The target was 4-hydroxybenzoyl-CoA thioesterase from Alphaproteobacteria. The binding site combined an exposed strand, whose backbone could pair with another strand, and a neighbouring helix bearing aromatic and charged side chains.

Target sequence: MSQAPLFHIDVQISFGHCDAAGIVFYPNYFRWFDRCFHTFLLHRHGGHAAVCKQTGSRGIGLMSADAKFRSPGLDGDLLTVEMGQPVWGKRSLTLPYRGLVGERILIEGEETRGIFAEVDGRLTAAPTDTLRQIIEG

Starting sequence of the 82-residue minibinder: SELTEEEFYNYLILFDLMDWYHEKFKEFVEEGAKKAEFVLPNGVVVTLKRDKDGELSIKLKLVENLDEDGPSVKYTLKNDEQ

Predicted complex (target, then binder):
């Protein structure tokens, strides 16, 4: 990794996370990226609800996510999910992720999120300035 | 049968990707296709790609917005489909 992670979580992979071949069911990685982000907010910034109140938003939601799968995760693996430093856009932030078992990189990905507020019956991404101040402070 | 405000809020920020796995993802993997694109019932656009080395990449996109208003997400509650 070219930079130190901002936060990480550990996931004990178990049978229920895997397909019949014993390989992690790929959508679980996206759930684990999302869990990492929300665990970060909880531990560092009072949780998603508190951050939404401070930013006047309904949610810090996904606009897009992507991942490349380098090698399979297996039943019994201890997966470390790392979240890197956000890359800030005007109305979005991009969060890089890695998933590792030991030193082996299984997956690399990213999320793009917005701070969604209700405007005229739609959820619209607001400027990121307030969220950036909360996180980087 | 209908989403509560809490479920809608969580659904917006906790995207559940499991429903797209069913037939479409399974077909992509089993048929050995190099790319596919489809839209989930909640409006998420899913792009699956397999490169020449056989590595799978998955992209999920929710943004429907035009530049002049900034990015936005159009969201329909579950019960609106019935």
């Amino acid at each position: 990794m070219s930079q130190a992670p901002l936060f990480h979580i550990d996931v004990q992979i178990s049978f229920g996370h895997c397909d019949a071949a014993g390989i992690v069911f790929y959508p679980n990685y996206f759930r684990w990226f999302d869990r990492c982000f929300h665990t970060f907010l909880l531990h560092r910034h009072g949780g998603h609800a508190a951050v939404c109140k401070q930013t006047g938003s309904r949610g810090i939601g996904l606009m897009s996510a992507d991942a490349k799968f380098r090698s399979p995760g297996l039943d019994g693996d201890l997966l470390t999910v790392e979240m890197g430093q956000p890359v800030w856009g005007k109305r979005s932030l991009t969060l890089p992720y890695r998933g590792l078992v030991g030193e082996r990189i299984l997956i690399e990905g990213e999320e793009t999120r917005g701070i969604f507020a209700e405007v005229d019956g739609r959820l619209t991404a607001a400027p990121t300035d307030t969220l950036r101040q909360i996180i980087e402070g | 049968s209908e989403l509560t405000e809490e479920e809608f809020y969580n659904y917006l920020i906790l995207f559940d990707l499991m429903d797209w796995y069913h037939e479409k993802f399974k077909e992509f993997v089993e048929e050995g296709a190099k790319k596919a694109e489809f839209v989930l019932p909640n409006g998420v656009v899913v792009t699956l790609k397999r490169d020449k080395d056989g590595e799978l990449s998955i992209k999920l996109k929710l943004v429907e917005n035009l530049d002049e208003d900034g990015p936005s997400v159009k969201y329909t509650l579950k019960n609106d489909e019935q």

At the outset, the binder's third strand and following loop ran along target Met63 to Phe69, while its first helix rested against target Tyr26 and Pro27. All structures and binding outcomes here were computed, and none was tested experimentally. Each candidate was made from, and compared with, the best design so far, called the baseline.

## Candidate 1: Proline in the pairing strand

Leu56→Pro improved predicted binding and became the baseline. The leucine had packed against target Tyr26 and Phe69; proline gave that up but kept the backbone hydrogen bond to Phe69. Meanwhile, binder His22 gained a hydrogen bond to target Asp19, and Phe8 and Leu12 found new packing. Proline's rigid ring may have steadied the strand and helped the helix settle.

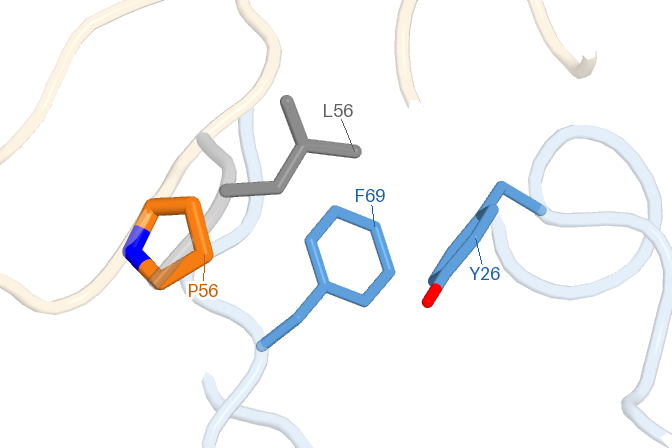
Leu56→Pro beside target Tyr26 and Phe69, with the old side chain gray, the new one orange and target residues blue. In every panel, a dashed line is a polar contact in that particular model; the text goes by what most predictions agree on, which may be fewer bonds.

## Candidate 2: Two aspartates

Asp51→Leu + Asp69→Ser sharply reduced predicted binding, leaving no reliable model of the complex. Binder Asp51 had formed a salt bridge with target Lys68, which leucine cannot do, while Asp69 had only grazed target Arg91. The missing bridge was the likelier cause, though neither change was tested alone.

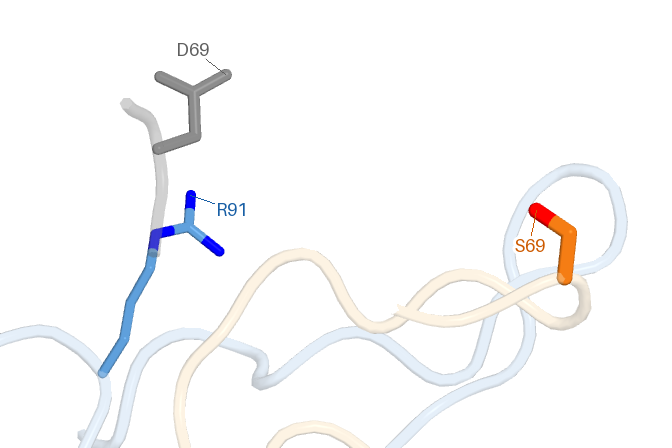
Asp69→Ser near target Arg91, with the variant overlaid on the earlier pose.

## Candidate 3: Positions 13 and 72

With Ile13→Val + Ser72→Lys, predicted binding was essentially unchanged. Valine lost the isoleucine's faint contact with target Asp34, and lysine brushed target Thr124 as serine had. Both positions seemed peripheral, and the baseline stayed.

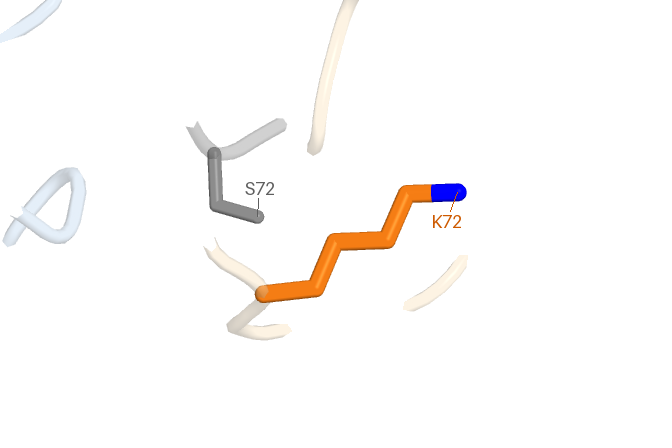
Ser72→Lys, with the old binder overlaid on the new pose and no target residue near enough to draw.

## Candidate 4: Positions 9 and 55

Tyr9→Ile + Glu55→Phe improved predicted binding, and both were carried forward. Isoleucine reached target Leu123, where tyrosine had made no consistent contact. Phenylalanine gave up the glutamate's salt bridge with target Arg70 and packed against both Lys68 and Arg70. Those long side chains offer hydrocarbon surface as well as charge, which may suit a ring, but either change could have driven the gain.

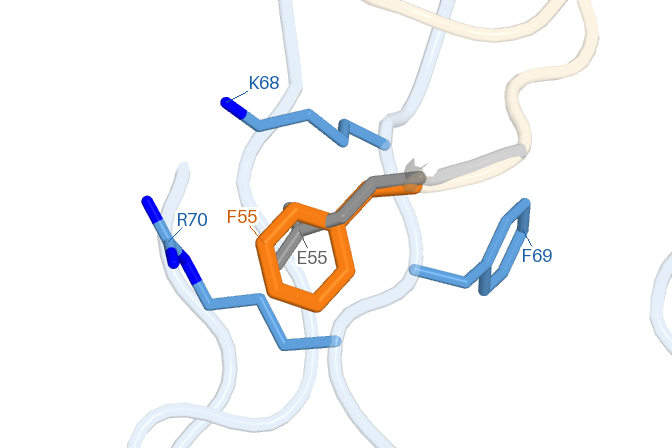
Glu55→Phe beside target Lys68, Phe69 and Arg70.

## Candidate 5: Helix and strand together

Predicted binding improved with Glu7→Gly + Met18→Leu + Asp19→Glu + Leu60→Val, giving a new baseline in a shifted pose. Binder Met18 had scarcely reached target Pro27, whereas leucine packed against Tyr26, Pro27 and Phe30 and made a backbone hydrogen bond to Tyr26. Binder Glu19 kept the salt bridge with target Arg31. Val60 retained its backbone bond to target Ala65 but no longer touched Phe30, and position 7 stayed out of contact. A snugger helix was a plausible explanation, though no single change could be credited.

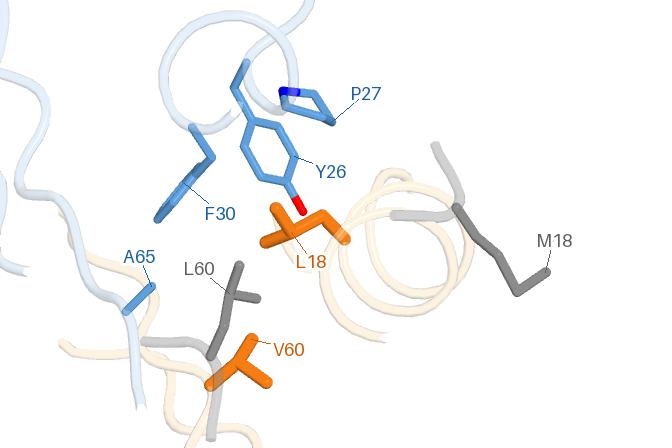
Leu60→Val and Met18→Leu with target Tyr26, Pro27, Phe30 and Ala65.

## Candidate 6: Tyrosine at 22

His22→Tyr on its own improved predicted binding and joined the baseline. Histidine had been packing against target Phe25 and Tyr26. Tyrosine kept that packing and also reached target Asp19, hydrogen bonding to it. A ring tipped with a hydroxyl appeared well matched to this mix of aromatic and acidic neighbours.

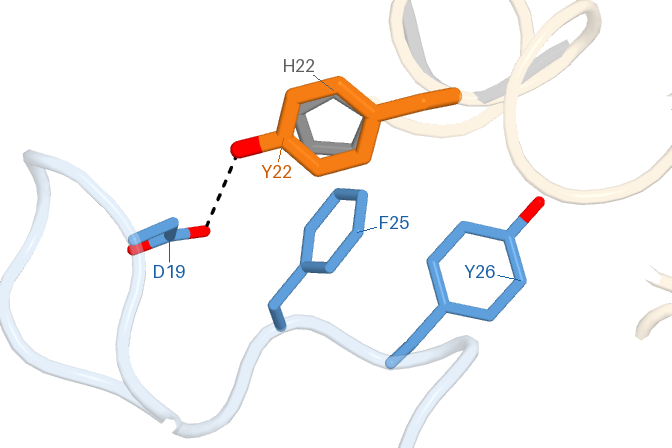
His22→Tyr beside target Asp19, Phe25 and Tyr26.

## Candidate 7: Two neighbouring tyrosines

Tyr21→Leu + Tyr22→Phe greatly reduced predicted binding. Lacking a hydroxyl, binder Phe22 lost the hydrogen bond to target Asp19, and it also left Tyr26. Leu21 picked up target Pro27, but the pose moved and binder Leu18 lost its bond to Tyr26. This suggested that the hydroxyl helped anchor the helix, although the change at 21 may have contributed. The pair was dropped.

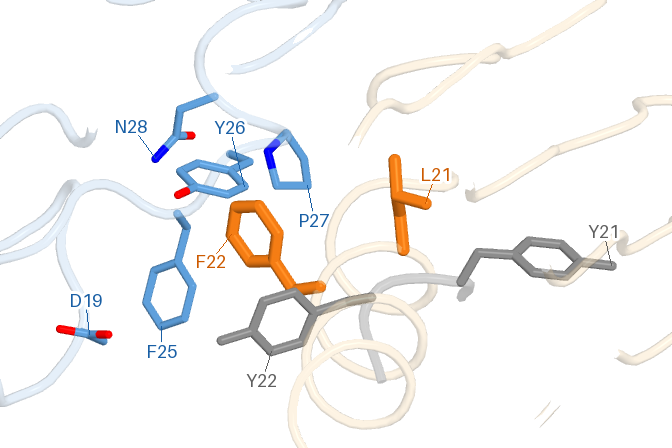
Tyr22→Phe and Tyr21→Leu with target Asp19, Phe25, Tyr26, Pro27 and Asn28.

## Candidate 8: Serine at 4

Thr4→Ser left predicted binding about the same and was not kept. Either side chain in this loop only skimmed target Arg58. Binder Leu3 lost its packing on that arginine at no evident cost.

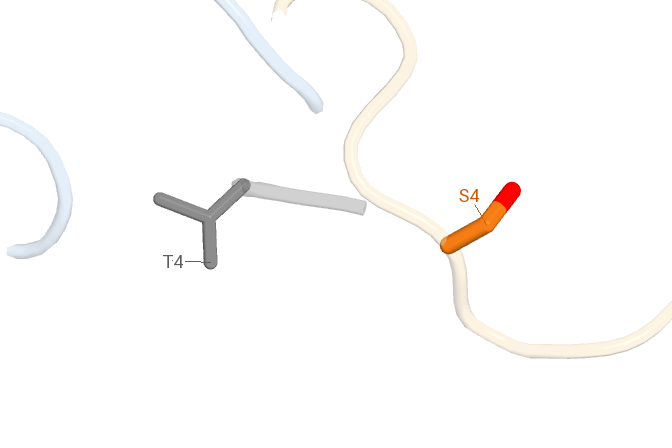
Thr4→Ser, with the old binder overlaid on the new pose and no target residue within drawing range.

## Candidate 9: The strand and the loop beyond

Phe55→His + Lys61→Glu + Asn65→Gly + Lys74→Val reduced predicted binding, so the baseline stood. The residues at 55 and 61 kept their partners, and 74 had none. Glycine, however, lost the asparagine's packing on target Met63 and hydrogen bond to Ser92. As the pose shifted, binder Val63 also let go of Met63. A loosened loop was one plausible cause.

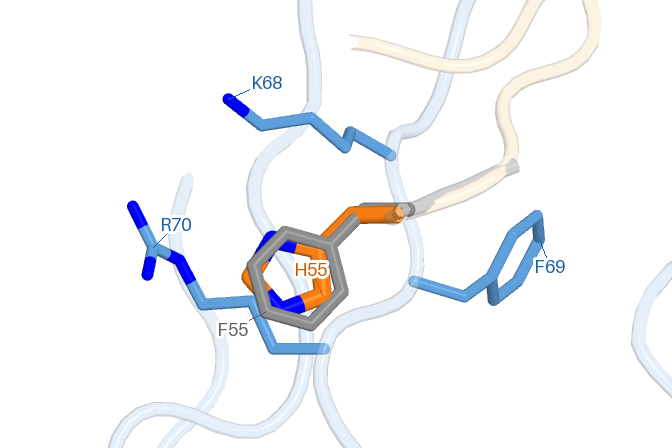
Phe55→His beside target Lys68, Phe69 and Arg70.

## Candidate 10: Both ends of the interface

Predicted binding was heavily reduced by Leu3→Tyr + Asn10→Ser + Val60→Leu + Asn65→Asp, and all were discarded. Tyr3 lost the leucine's packing around target Arg58, Ser10 lost the hydrogen bond to target Leu62's backbone, and Asp65 lost target Met63 and Ser92. Leu60 kept its backbone bond to target Ala65. The pose shifted, again separating binder Val63 from Met63. The asparagines were reasonable suspects, but their effects could not be separated from the rest.

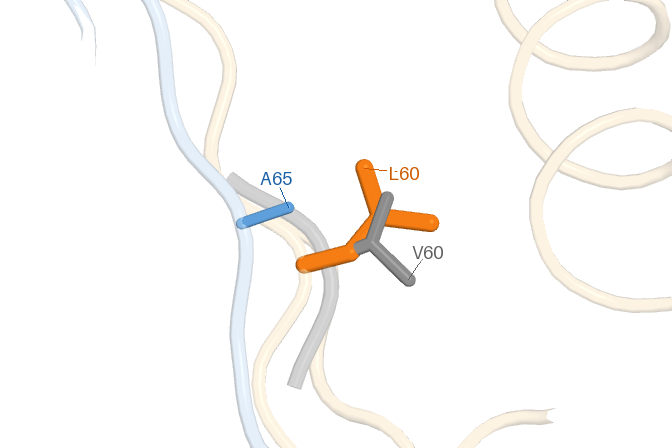
Val60→Leu beside target Ala65.

## Candidate 11: Positions 55 and 59

Phe55→Tyr + Lys59→His left predicted binding essentially unchanged. Tyrosine lay against target Lys68 and Arg70 just as phenylalanine had. Histidine added a hydrogen bond to target Asp66, which lysine had only packed against, yet this brought no clear benefit. Neither change was adopted.

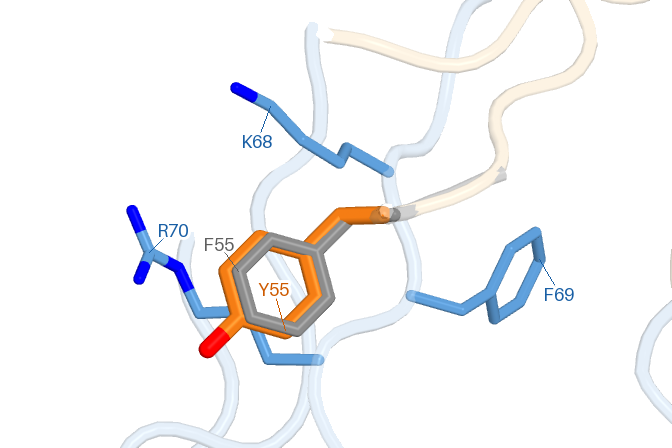
Phe55→Tyr beside target Lys68, Phe69 and Arg70.

## Candidate 12: Positions 66 and 74

After Leu66→Phe + Lys74→Ala, predicted binding was much the same, as were the prospects for the baseline, which stayed. The loop residue at 66 traded target Arg91 for Met63 and Thr112, while Ala74 just reached target Leu123. Binder Asn65 lost its hydrogen bond to target Ser92, so that bond was either dispensable or offset by the new packing.

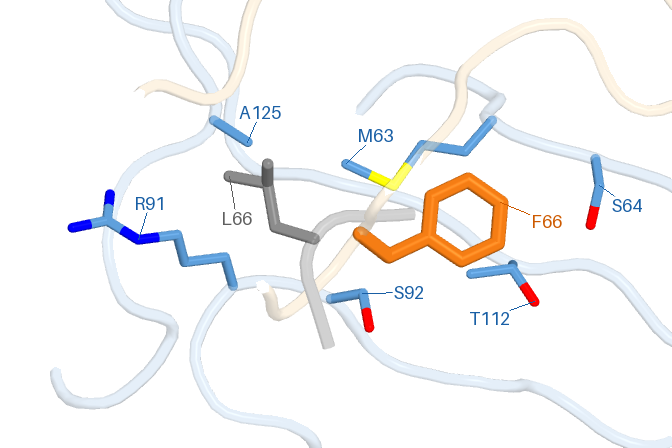
Leu66→Phe among target Met63, Ser64, Arg91, Ser92, Thr112 and Ala125.

## Candidate 13: Arginine and proline

Glu19→Arg + Val60→Pro reduced predicted binding drastically, and no trustworthy pose emerged. Arginine put a positive charge where glutamate had paired with target Arg31. Proline removed the backbone NH at a position that had hydrogen bonded to target Ala65. Either could have been disruptive, and both were rejected.

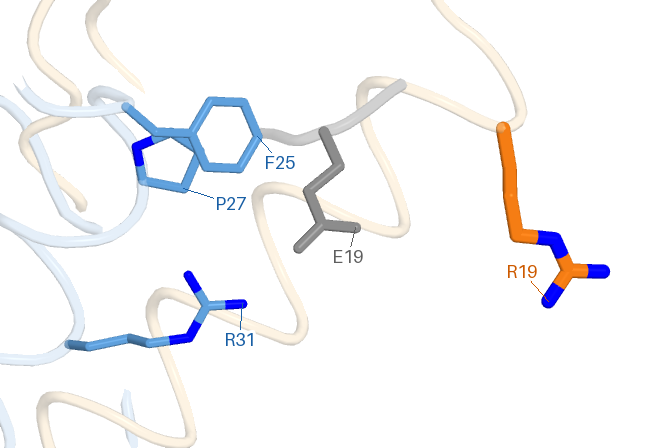
Glu19→Arg near target Phe25, Pro27 and Arg31, with the variant overlaid on the earlier pose.

## Candidate 14: Glutamate at 51

Asp51→Glu made no clear difference to predicted binding and was not retained. The longer side chain packed against target Lys68 without the salt bridge, which binder Asp53 took over. An acidic partner for Lys68 may have mattered more than which residue supplied it, although Asp53 had not rescued candidate 2.

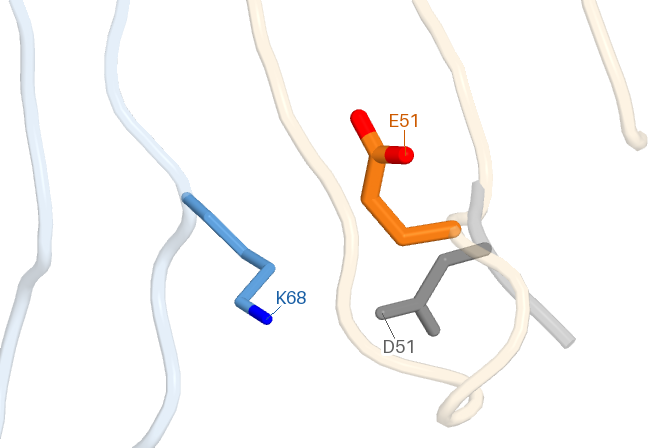
Asp51→Glu beside target Lys68.

## Candidate 15: Tryptophan at 55

Predicted binding held steady with Phe55→Trp, leaving the baseline in place. The larger ring met the same target residues, Lys68 and Arg70. With phenylalanine, tyrosine and tryptophan all faring alike, this spot appeared to accept extra bulk without rewarding it.

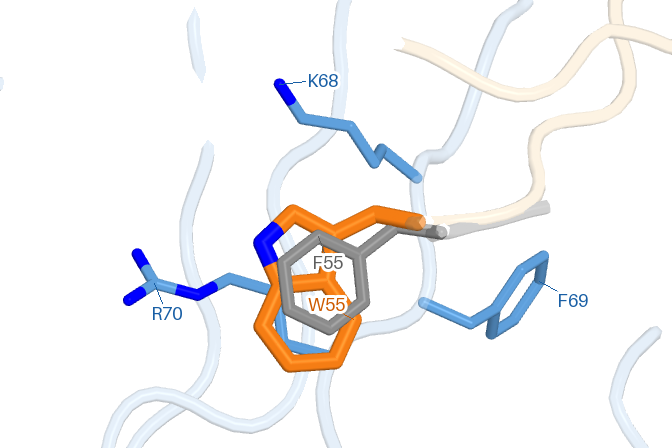
Phe55→Trp beside target Lys68, Phe69 and Arg70.

## Candidate 16: Phenylalanine at 58

Ile58→Phe reduced predicted binding and was set aside. From the pairing strand, isoleucine had nestled among target Tyr26, Phe30 and Phe69. Phenylalanine kept the backbone bond to target Ala67, but of those rings it touched only Tyr26. The cluster seemingly fitted a branched side chain better than a flat ring.

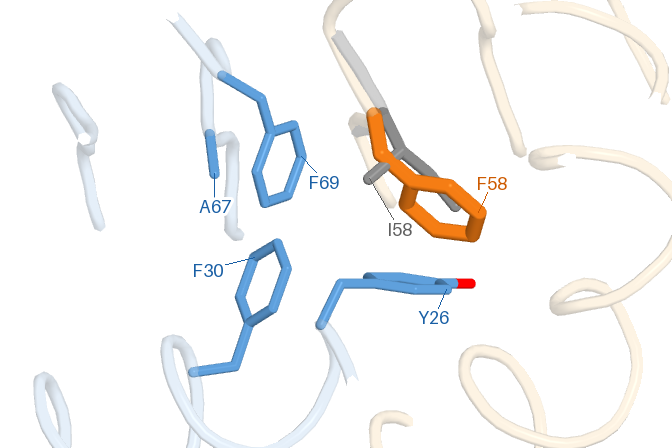
Ile58→Phe with target Tyr26, Phe30, Ala67 and Phe69.

## Candidate 17: Positions 3 and 15

Leu3→His + Phe15→Ile improved predicted binding, and the pair entered the baseline. Histidine kept only a trace of the leucine's contact with target Arg58. Isoleucine held on to target Phe30 and Arg31 but released Pro27. In the shifted pose, binder Tyr11, Leu14 and Glu19 gained packing on target Leu62, Phe30 and Pro27, respectively. Less bulk at 15 may have let the helix seat better, though that change was not isolated.

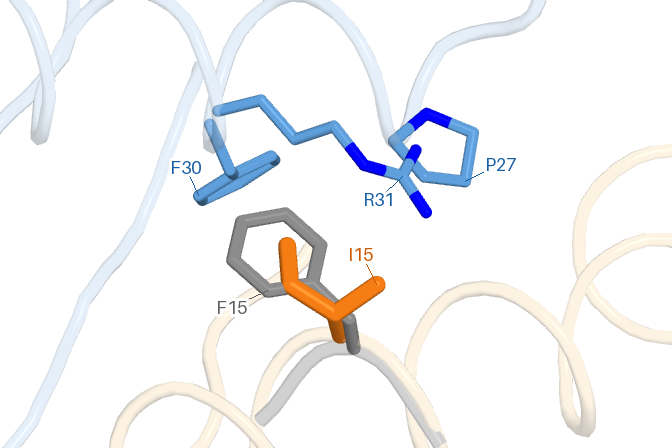
Phe15→Ile beside target Pro27, Phe30 and Arg31.

## Candidate 18: Positions 67 and 78

Asp67→Gln + Lys78→Glu left predicted binding roughly unchanged and was not carried forward. Binder Asp67 had hydrogen bonded to the target backbone from Lys90 to Ser92; glutamine lost all of this, and position 78 made no lasting contact. The pose shifted, and binder Pro71 found target Met63 and Ala125, including a backbone bond to the latter. That alternative grip may have compensated.

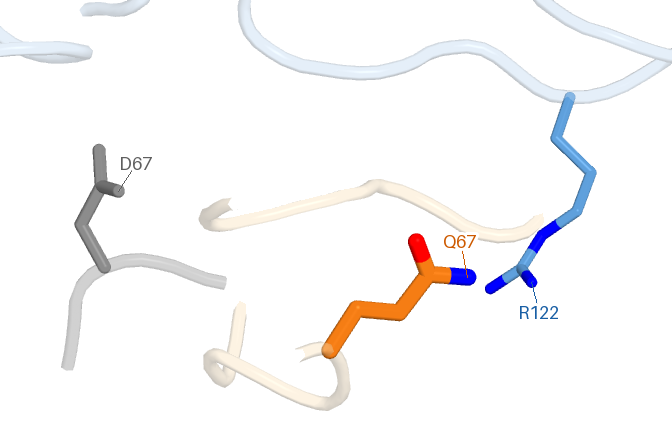
Asp67→Gln and target Arg122, with the old binder overlaid on the new pose.

## Candidate 19: Larger rings and a leucine

Thr4→Trp + Phe25→Trp + Ile58→Tyr + Lys61→Leu severely reduced predicted binding, yielding no dependable complex. Positions 4 and 61 had made little or no contact, but binder Phe25 and Ile58 had both packed against target Tyr26 and Phe69. Enlarging both probably crowded that cluster, consistent with candidate 16, though the individual effects remained unknown.

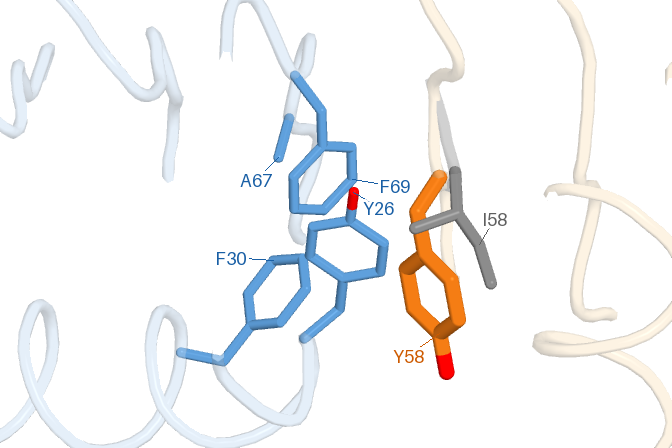
Ile58→Tyr with target Tyr26, Phe30, Ala67 and Phe69.

## What this target wants

The best design was candidate 17, with a confidently modelled interface and predicted binding greatly improved over the start.

Final sequence: SEHTEEGFINYLILIDLLEWYYEKFKEFVEEGAKKAEFVLPNGVVVTLKRDKDGFPSIKVKLVENLDEDGPSVKYTLKNDEQ

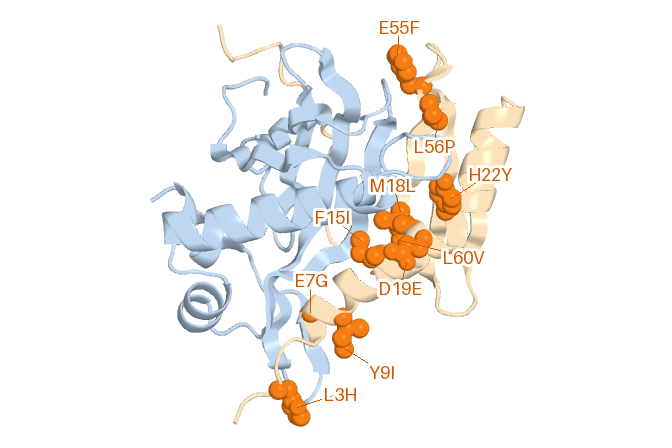
The final complex, with the target pale blue, the binder pale orange and side chains that differ from the start as orange spheres.

The predictions favored a strand paired with the target's exposed edge, through backbone bonds from binder positions 56, 58, 60, 62 and 63 to target Phe69, Ala67, Ala65 and Met63. Proline helped at 56 but was suspect at 60. Around target Tyr26, Pro27, Phe30 and Phe69, the best model used branched hydrophobic side chains at binder 14, 15, 18 and 58, alongside Phe25. The evidence was most direct for isoleucine over an aromatic ring at 58.

Around that core, the predictions favored binder Tyr22 reaching target Asp19, an acid at binder 19 facing target Arg31, and an acid near binder 51 for target Lys68. Phenylalanine, tyrosine or tryptophan served equally at 55. Binder Asn10 and Asn65 looked worth keeping, while the loop beyond them was more adaptable.

The changes to avoid, mostly inferred from combined substitutions, were crowding the aromatic cluster, removing the hydroxyl at 22, stripping or reversing those negative charges, and interrupting the backbone pairing.